# Mutating an antibody Fv against a putative quinol monooxygenase

The target is a putative quinol monooxygenase from Alteromonadaceae, or possibly one domain of it. The binding site centred on a strand near its C-terminus, flanked by a helix and nearby loops.

Target sequence: GRSDAFTRGGFAIMPHATAPLSLMLYVVEKEVSLKKIILSGYIDVPNDQIKLVKSALPKHIELTQQENGCLTFKVTQRTNEPNIFDVYEEFVDKEAFEKHQKRVSNSDWGIASKNALRHYVITEV

Starting Fv: VH: QVQLQQPGAELVMPGASVKLSCKASGYTFTNSYMHWVKQRPGEGLEWIGEINTRSGRTNDNQKFKGKATLTVDKSSSTAYMQLSSLTSEDSAVYYCARAVNPGPYPGTMDYWGQGTSVTVSS VL: DIQMTQSPSSLSASLGGKVTITCKASQDFIYYLAWYQHKPGKGPRLLIHYTSTLHPGIPSRFSGSGSGRDYSFSISNLEPVDIATYYCLQSARGITFGAGTKLELK

Structure prediction before any mutation:
Amino acid sequence: GRSDAFTRGGFAIMPHATAPLSLMLYVVEKEVSLKKIILSGYIDVPNDQIKLVKSALPKHIELTQQENGCLTFKVTQRTNEPNIFDVYEEFVDKEAFEKHQKRVSNSDWGIASKNALRHYVITEV
Amino acid sequence: QVQLQQPGAELVMPGASVKLSCKASGYTFTNSYMHWVKQRPGEGLEWIGEINTRSGRTNDNQKFKGKATLTVDKSSSTAYMQLSSLTSEDSAVYYCARAVNPGPYPGTMDYWGQGTSVTVSS
Amino acid sequence: DIQMTQSPSSLSASLGGKVTITCKASQDFIYYLAWYQHKPGKGPRLLIHYTSTLHPGIPSRFSGSGSGRDYSFSISNLEPVDIATYYCLQSARGITFGAGTKLELK
């Protein structure tokens, strides 16, 4: 079996020869998760909530960019459709993306944007 | 309580058009997508399309392009689907179903109408 | 669009028993798999969304799991009210239902 000393998206051989077999199998399973997650699409914000959503956006970007595993995070308001915000996100793996989604759902951004209609495509690459 | 009210039945002539209604209540209509789904007798469910109830923008199954046209009337919280150039292949039950976004995730169809049975007679 | 192959097309089971229904996708996807219950004369009812999340009000004897191309749905402690047709729905790339599974009691 193999062992891992806590590396992201990979594994390393543990120098400790007495590791239990179940721990070694656990470490090998984590090595397999190497695919990026890409989210792209847009949100459609109610006209009367555009200002609220815009004011929450800078902190949302800052907090997201601080997350381990966030590779790219762009949210851009359309000039000719001010209620539409284009969204592009890349995360190093599924775990990073899911941690992000969990944080967002209880965040100030999640509250501010709760009435937005979302149109996303999420892929592994 | 969320309700989507649809007429029970429509009897129509081949070659005609019919406009099916779906009246929503118990939630904010314009914070949702409305979907339409077809089921022929003895067959499964088939997605027709969706409409953004705020903007009127649609996303349609290519199979139904030219057959089904989706619209909304915000003032009455009612979604419509017009079926054109009716044939026996259009005899089916047609459901409306709403979708809302639970937080940061796109939602799925969580409440459905009881369906309208369309019969195209010769 | 992703096609969903649902199996079995029908099954018979005893009260109190457990059944499992599967959907196999034509392409890998993540997250956006739902399960619906459909009884004659009624609109479909959402049971599970996001692969494994119970919709509010749905009993915990319903469950879902899966990833990639392989998705499963189970009902434990079967009751007479569970007689219905069940459908999977993917909404990751296009929106596509499986063909359905009729559940009957012995």
């Amino acid at each position: 079996g193999r062992s891992d000393a806590f590396t992201r998206g990979g594994f390393a051989i543990m120098p400790h020869a007495t590791a239990p077999l179940s721990l070694m199998l656990y470490v090998v399973e984590k090595e397999v998760s190497l695919k990026k997650i890409i989210l792209s699409g847009y949100i459609d914000v109610p006209n009367d909530q555009i200002k609220l959503v815009k004011s929450a956006l800078p902190k949302h970007i800052e907090l997201t960019q601080q997350e381990n595993g966030c590779l790219t995070f762009k949210v851009t308001q359309r000039t000719n459709e001010p209620n539409i915000f284009d969204v592009y996100e890349e995360f190093v793996d599924k775990e990073a993306f899911e941690k992000h989604q969990k944080r967002v759902s209880n965040s100030d951004w999640g509250i501010a944007s709760k009435n937005a209609l979302r149109h996303y495509v999420i892929t592994e690459v | 309580q969320v309700q989507l009210q649809q007429p029970g039945a429509e009897l129509v002539m081949p070659g005609a058009s019919v406009k099916l209604s779906c009246k929503a209540s118990g939630y904010t209509f314009t914070n949702s997508y409305m979907h339409w789904v077809k089921q022929r007798p003895g067959e499964g469910l088939e997605w027709i399309g969706e409409i953004n109830t705020r903007s009127g923008r649609t996303n349609d199954n290519q199979k139904f392009k030219g057959k089904a046209t989706l619209t909304v009337d915000k003032s009455s919280s009612t979604a419509y689907m017009q079926l054109s150039s009716l044939t026996s292949e259009d005899s089916a039950v047609y459901y409306c179903a709403r979708a809302v976004n639970p937080g940061p995730y796109p939602g799925t169809m969580d409440y459905w109408g009881q369906g309208t049975s369309v019969t195209v007679s010769s | 669009d992703i096609q969903m192959t649902q199996s079995p097309s029908s099954l018979s089971a005893s009260l109190g028993g457990k059944v499992t229904i599967t959907c196999k996708a034509s392409q890998d996807f993540i997250y956006y798999l739902a399960w619906y219950q459909h009884k004659p004369g009624k609109g479909p009812r959402l049971l599970i969304h996001y692969t494994s999340t119970l919709h509010p009000g749905i009993p915990s004897r319903f469950s879902g799991s899966g990833s990639g191309r392989d998705y499963s749905f189970s009902i434990s402690n079967l009751e007479p009210v569970d007689i219905a047709t069940y459908y999977c729905l993917q909404s990751a790339r296009g929106i596509t239902f499986g063909a359905g599974t009729k559940l009957e009691l012995k």

All structures and outcomes here were computed, not measured, with binding changes reflecting a model's assessment of each interface. H: and L: mark the binder's heavy and light chains, and unprefixed residues belong to the target. Numbering is sequential along each chain, not a standard antibody scheme.

At the start, CDR-H1 and CDR-H2 met D44, P46, N115 and L117. CDR-H3 reached both the strand around R118 and the helix around V104, while CDR-L1 lay against I122 and the helix near E98. Each trial mutated the best design so far, the incumbent.

## Trial 1: H:P106V

Summary for H:P106V, in CDR-H3: a neutral change in predicted binding. Valine rested against R118 and Y120 just as proline had, suggesting that either compact nonpolar residue could fill the spot. H:N101 lost its hydrogen bond to the A116 backbone and its contact with L117, at no evident cost. Proline stayed.

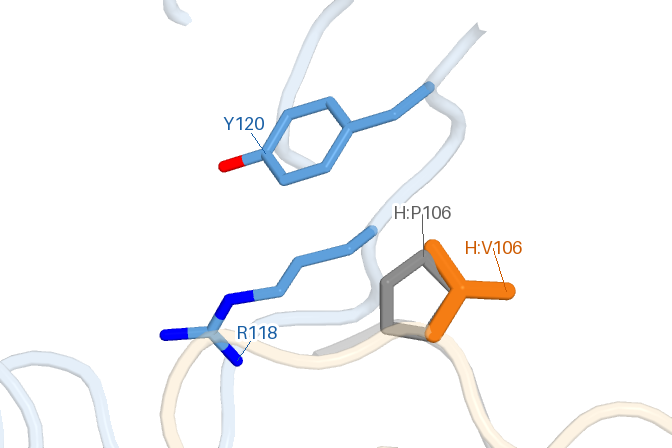
H:P106V beside R118 and Y120, with the old side chain in gray, the new one in orange and target residues in blue. Throughout, dashed lines are the polar contacts of just the one model drawn; the text goes by what most predictions agree on, which may be fewer bonds.

## Trial 2: H:R54I + H:N59Q

With H:R54I + H:N59Q, both in CDR-H2, the binder likely ranked far below the incumbent. H:R54 had formed a salt bridge with D44, hydrogen-bonded to the backbones of D44 and N115, and leaned on P46 and L117. H:N59 had only grazed H119. The variant could not be placed reliably on the target and was dropped. Isoleucine cannot supply arginine's polar bonds, making it the likelier cause, though neither mutation was tested alone.

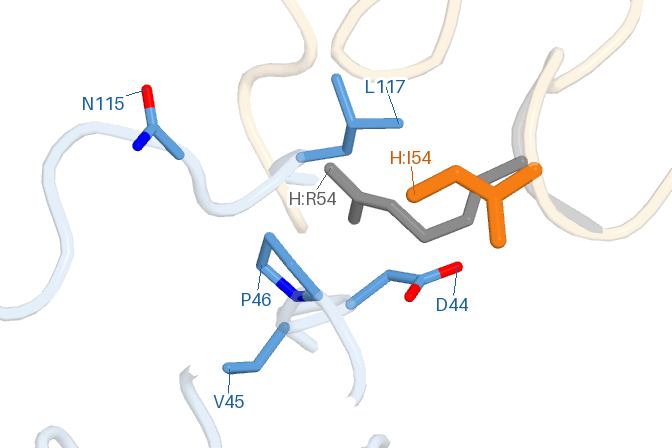
H:R54I laid onto the earlier design's pose, near D44, P46, N115 and L117.

## Trial 3: H:S32I

The affinity of the CDR-H1 variant H:S32I was estimated to be lower than the incumbent's. Serine and isoleucine both just brushed L117, but H:N101 lost its hold on A116, L117 and R118. The bulkier, branched side chain may have disturbed neighbouring CDR-H3 while gaining nothing itself. Serine was retained.

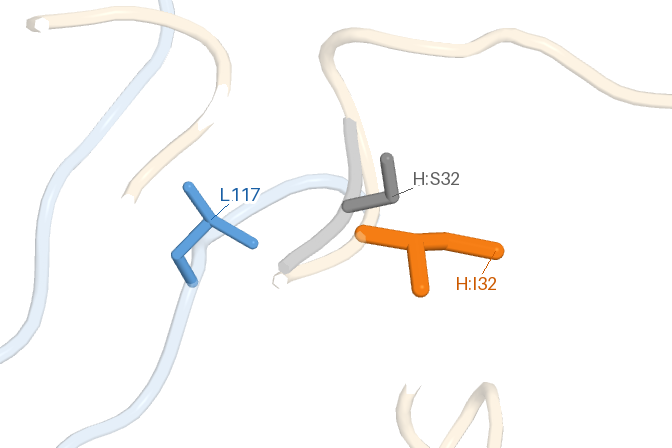
H:S32I next to L117.

## Trial 4: H:N101R

Think of H:N101R, in CDR-H3, as a predicted downgrade to binding. Asparagine had hydrogen-bonded to the A116 backbone and sat against L117 and R118. Arginine merely skimmed A116 and R118, and H:P106 came away from Y120. A long, positive side chain was plausibly a poor fit so close to the target's own arginine, and it was discarded.

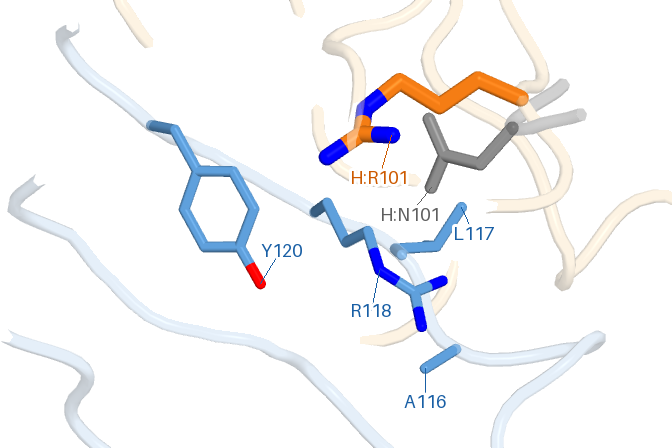
H:N101R with A116, L117, R118 and Y120.

## Trial 5: L:Y32E

Next came L:Y32E, in CDR-L1, which was predicted to bind more tightly than the incumbent. Tyrosine had lain against I122, whereas glutamate made only glancing contact with Y120 and I122. These contacts did not explain the gain, although they suggested that the aromatic ring was dispensable. This variant became the incumbent.

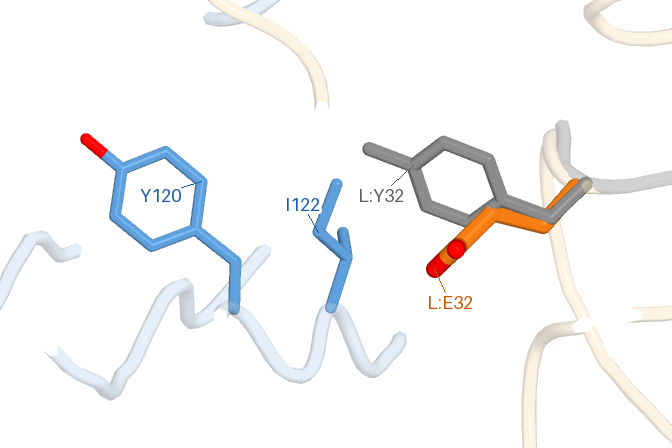
L:Y32E near Y120 and I122.

## Trial 6: H:G103K

Summary for H:G103K, in CDR-H3: no real change in expected binding. Glycine's backbone hydrogen bond to R118 gave way to lysine contacts with V104 and R118. Meanwhile, H:Y105 left Q101 and H:P106 left Y120. New packing from lysine's long carbon chain may have offset those losses. Glycine stayed.

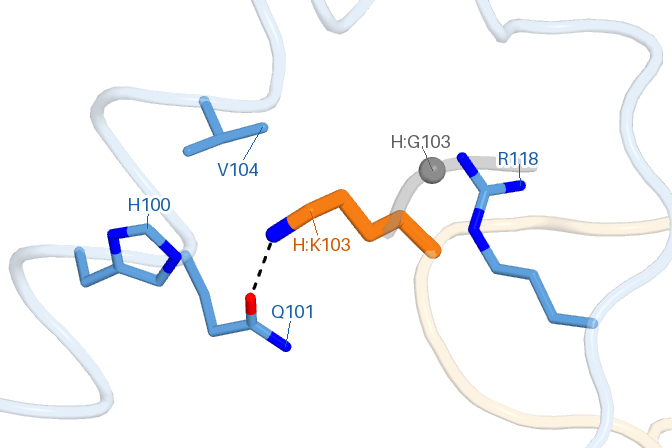
H:G103K among H100, Q101, V104 and R118.

## Trial 7: H:Y33L

With H:Y33L, in CDR-H1, the binder likely ranked alongside the incumbent. Leucine preserved tyrosine's contact with L117 and also reached H119. A nonpolar surface facing L117 therefore seemed sufficient, with or without a ring. Lacking a clear gain, the mutation was not adopted.

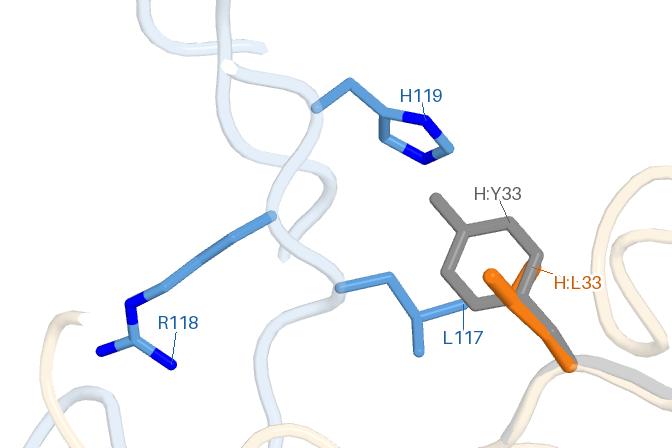
H:Y33L facing L117, R118 and H119.

## Trial 8: H:Y33R + H:P104F

Affinity with H:Y33R + H:P104F was estimated to fall below the incumbent's. In CDR-H1, arginine traded tyrosine's L117 contact for a hydrogen bond to the R118 backbone. In CDR-H3, proline had nestled against Q101, V104 and S105 on the helix, but phenylalanine met only Q101. H:N101 also slipped off R118. Both mutations gave up packing, so either could have been responsible, and neither was kept.

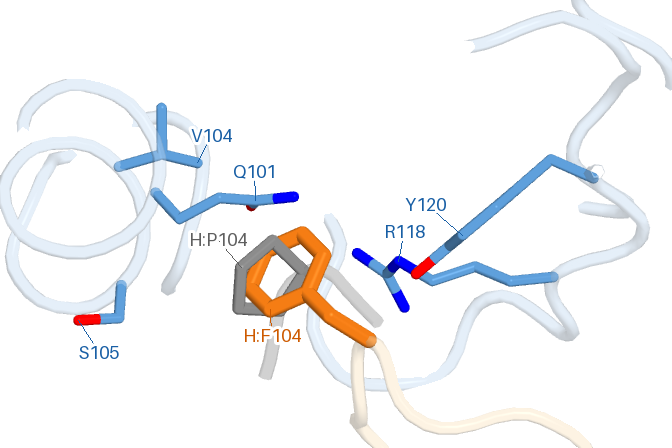
H:P104F with Q101, V104, S105, R118 and Y120.

## Trial 9: H:Y33D

Think of H:Y33D as a step down in modelled binding. Aspartate still touched L117 and added a hydrogen bond to H119. That bond may not have repaid the cost of drawing a charge out of water and placing it beside a leucine. This reading fitted both the tolerated H:Y33L and the weaker variant containing H:Y33R. Tyrosine remained.

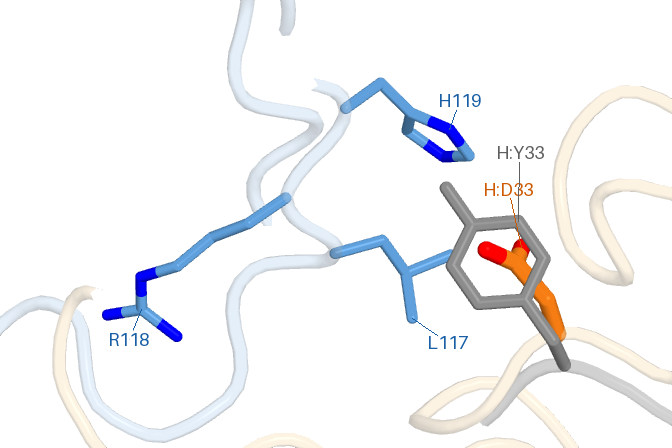
H:Y33D beside L117, R118 and H119.

## Trial 10: H:N31Q

This trial evaluated H:N31Q, in CDR-H1, and predicted a looser binder than the incumbent. Asparagine had both touched N115 and hydrogen-bonded to it. Glutamine, one carbon longer, lay against P46 and N115 without that bond. H:R54 also lost its L117 contact and its bond to the N115 backbone. The amide's exact reach appeared to matter, and asparagine stayed.

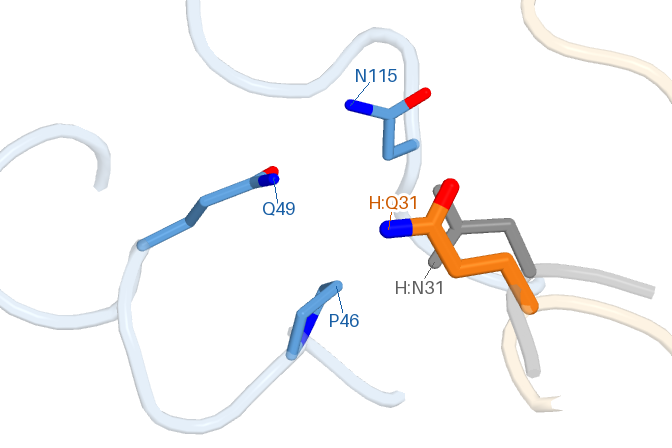
H:N31Q near P46, Q49 and N115.

## Trial 11: H:N101Y

Summary for H:N101Y: a predicted setback. Tyrosine maintained contact with R118 but lacked asparagine's bond to the A116 backbone, and H:P106 again parted from Y120. That bond had vanished harmlessly in trial 1, so bulk, which tyrosine shares with arginine, seemed the better explanation. The incumbent stood.

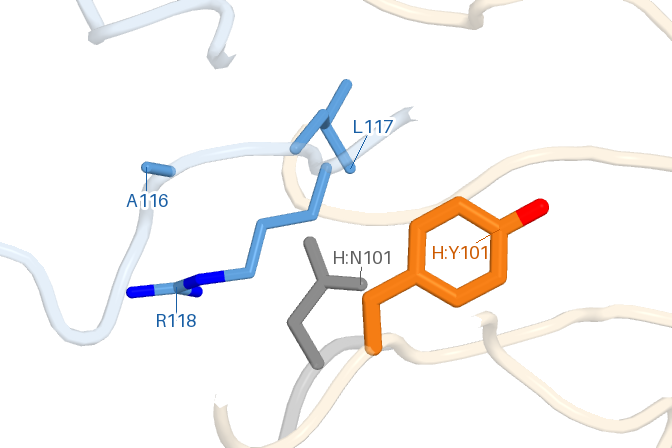
H:N101Y alongside A116, L117 and R118.

## Trial 12: H:N31S

With H:N31S, the binder likely ranked below the incumbent. Serine lost the hydrogen bond to N115 and only grazed N115 and L117, perhaps because it was too short. H:N101 also left R118. A new backbone bond from H:P104 to Y120 and a contact between L:I30 and T123 did not appear to compensate, and the mutation was dropped.

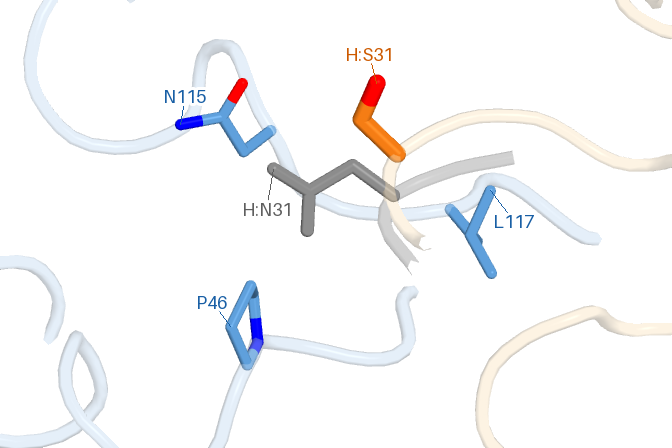
H:N31S with P46, N115 and L117.

## Trial 13: H:T30K + H:N31L

The CDR-H1 variant H:T30K + H:N31L had a lower estimated affinity than the incumbent. Threonine had brushed L117, while lysine found no lasting partner. Leucine rested on P46 and N115 but could not replace asparagine's hydrogen bond. H:R54 lost its bonds to the D44 and N115 backbones, along with its L117 contact. This echoed the other H:N31 replacements, although lysine's share could not be separated. Neither mutation was kept.

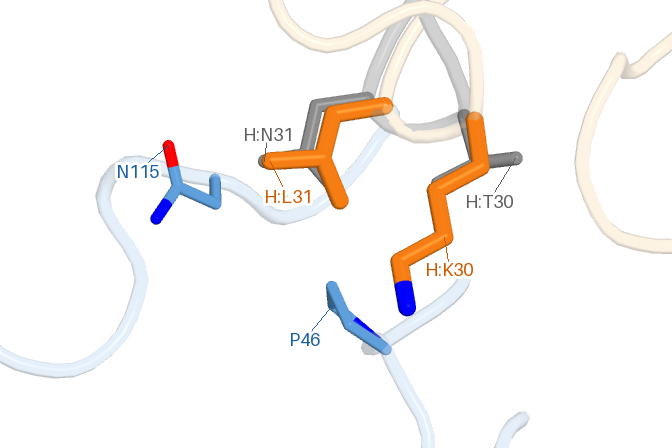
H:T30K + H:N31L near P46 and N115.

## Trial 14: H:R54P + H:Y105L

Think of H:R54P + H:Y105L as a large downgrade to predicted binding. Proline gave up arginine's salt bridge and hydrogen bonds, leaving only a faint touch on L117. In CDR-H3, tyrosine had lain against F97 and Q101, while leucine only skimmed those residues, Y120 and I122. H:P104 gained backbone bonds to R118 and Y120, but the pair was rejected. As in trial 2, losing H:R54 was the leading suspect, without being isolated.

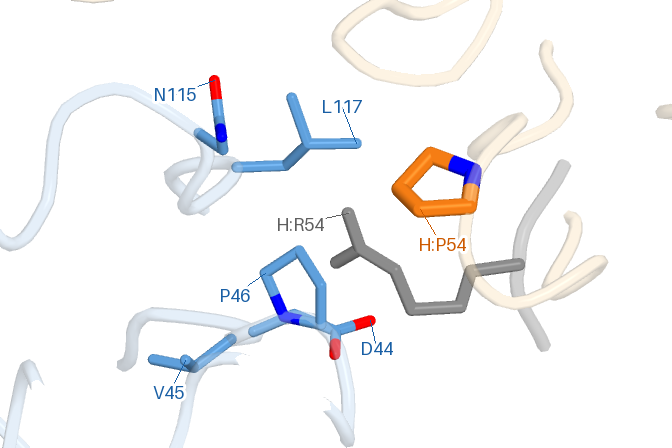
H:R54P with D44, V45, P46, N115 and L117.

## Trial 15: H:N101S + H:G107E

The CDR-H3 pair H:N101S + H:G107E was predicted to bind more tightly than the incumbent. Serine gave up the A116 bond and only brushed R118. Glutamate also lightly met R118, where glycine had made no consistent target contact. Elsewhere, H:P104 gained a backbone bond to Q101, H:P106 reached I122 and L:I30 reached T123.

A smaller residue at H:101 may have let the loop settle, and a negative charge may have suited the positive R118. Neither could be credited alone, and both entered the new incumbent.

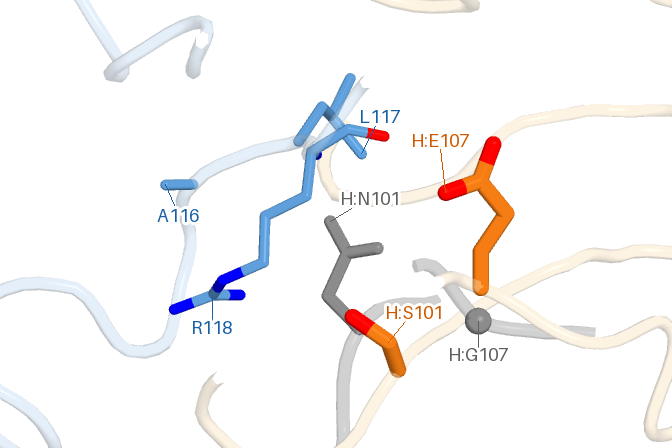
H:N101S + H:G107E beside A116, L117 and R118.

## Trial 16: H:Y105E

Summary for H:Y105E, in CDR-H3: a predicted improvement. Tyrosine had rested against Q101, whereas glutamate only grazed Q101 and R118, and H:P104 lost its backbone bond to Q101. The direct contacts offered no clear explanation, though extra negative charge near R118 might have helped. The mutation was carried forward.

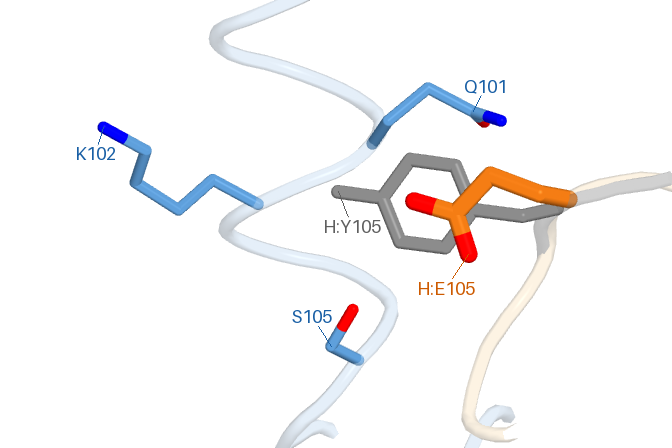
H:Y105E near Q101, K102 and S105.

## The resulting design

The best design combined L:Y32E + H:N101S + H:G107E + H:Y105E. It was predicted to bind far better than the starting Fv, with a confidently modelled interface.

Final Fv: VH: QVQLQQPGAELVMPGASVKLSCKASGYTFTNSYMHWVKQRPGEGLEWIGEINTRSGRTNDNQKFKGKATLTVDKSSSTAYMQLSSLTSEDSAVYYCARAVSPGPEPETMDYWGQGTSVTVSS VL: DIQMTQSPSSLSASLGGKVTITCKASQDFIYELAWYQHKPGKGPRLLIHYTSTLHPGIPSRFSGSGSGRDYSFSISNLEPVDIATYYCLQSARGITFGAGTKLELK

In this model, H:E107 lay against L117 and R118, forming a salt bridge with R118 and a hydrogen bond to its backbone. H:Y33 also bonded to that backbone, and H:R57 formed a salt bridge with E81.

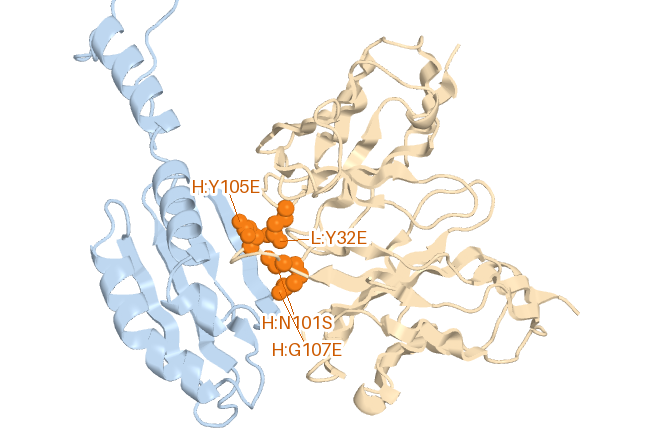
The final complex, with the target in pale blue, the binder in pale orange and side chains that differ from the start as orange spheres.

## What this target wants from a binder

The predictions favor keeping the polar network around D44 and N115. That means arginine at H:54, supported by H:N52 bonding to D44, and asparagine at H:31 to pair with N115. Beside L117, they favor a largely nonpolar residue at H:33, either tyrosine or leucine.

In CDR-H3, they favor proline at H:104 against the helix, a compact nonpolar residue at H:106, and a small residue at H:101 together with glutamate at H:107 facing R118. Glutamate was also preferred over tyrosine at H:105 and L:32, for less clear reasons. L:I30 and L:Y31 supplied packing around I122, with L:Y31 also bonding to E98, though neither was varied.

The predictions argue against replacing H:R54 or H:N31, adding bulk at H:32 or H:101, and putting a charge at H:33. Acidic residues were thus favored only at particular positions, and an added hydrogen bond did not guarantee better predicted binding.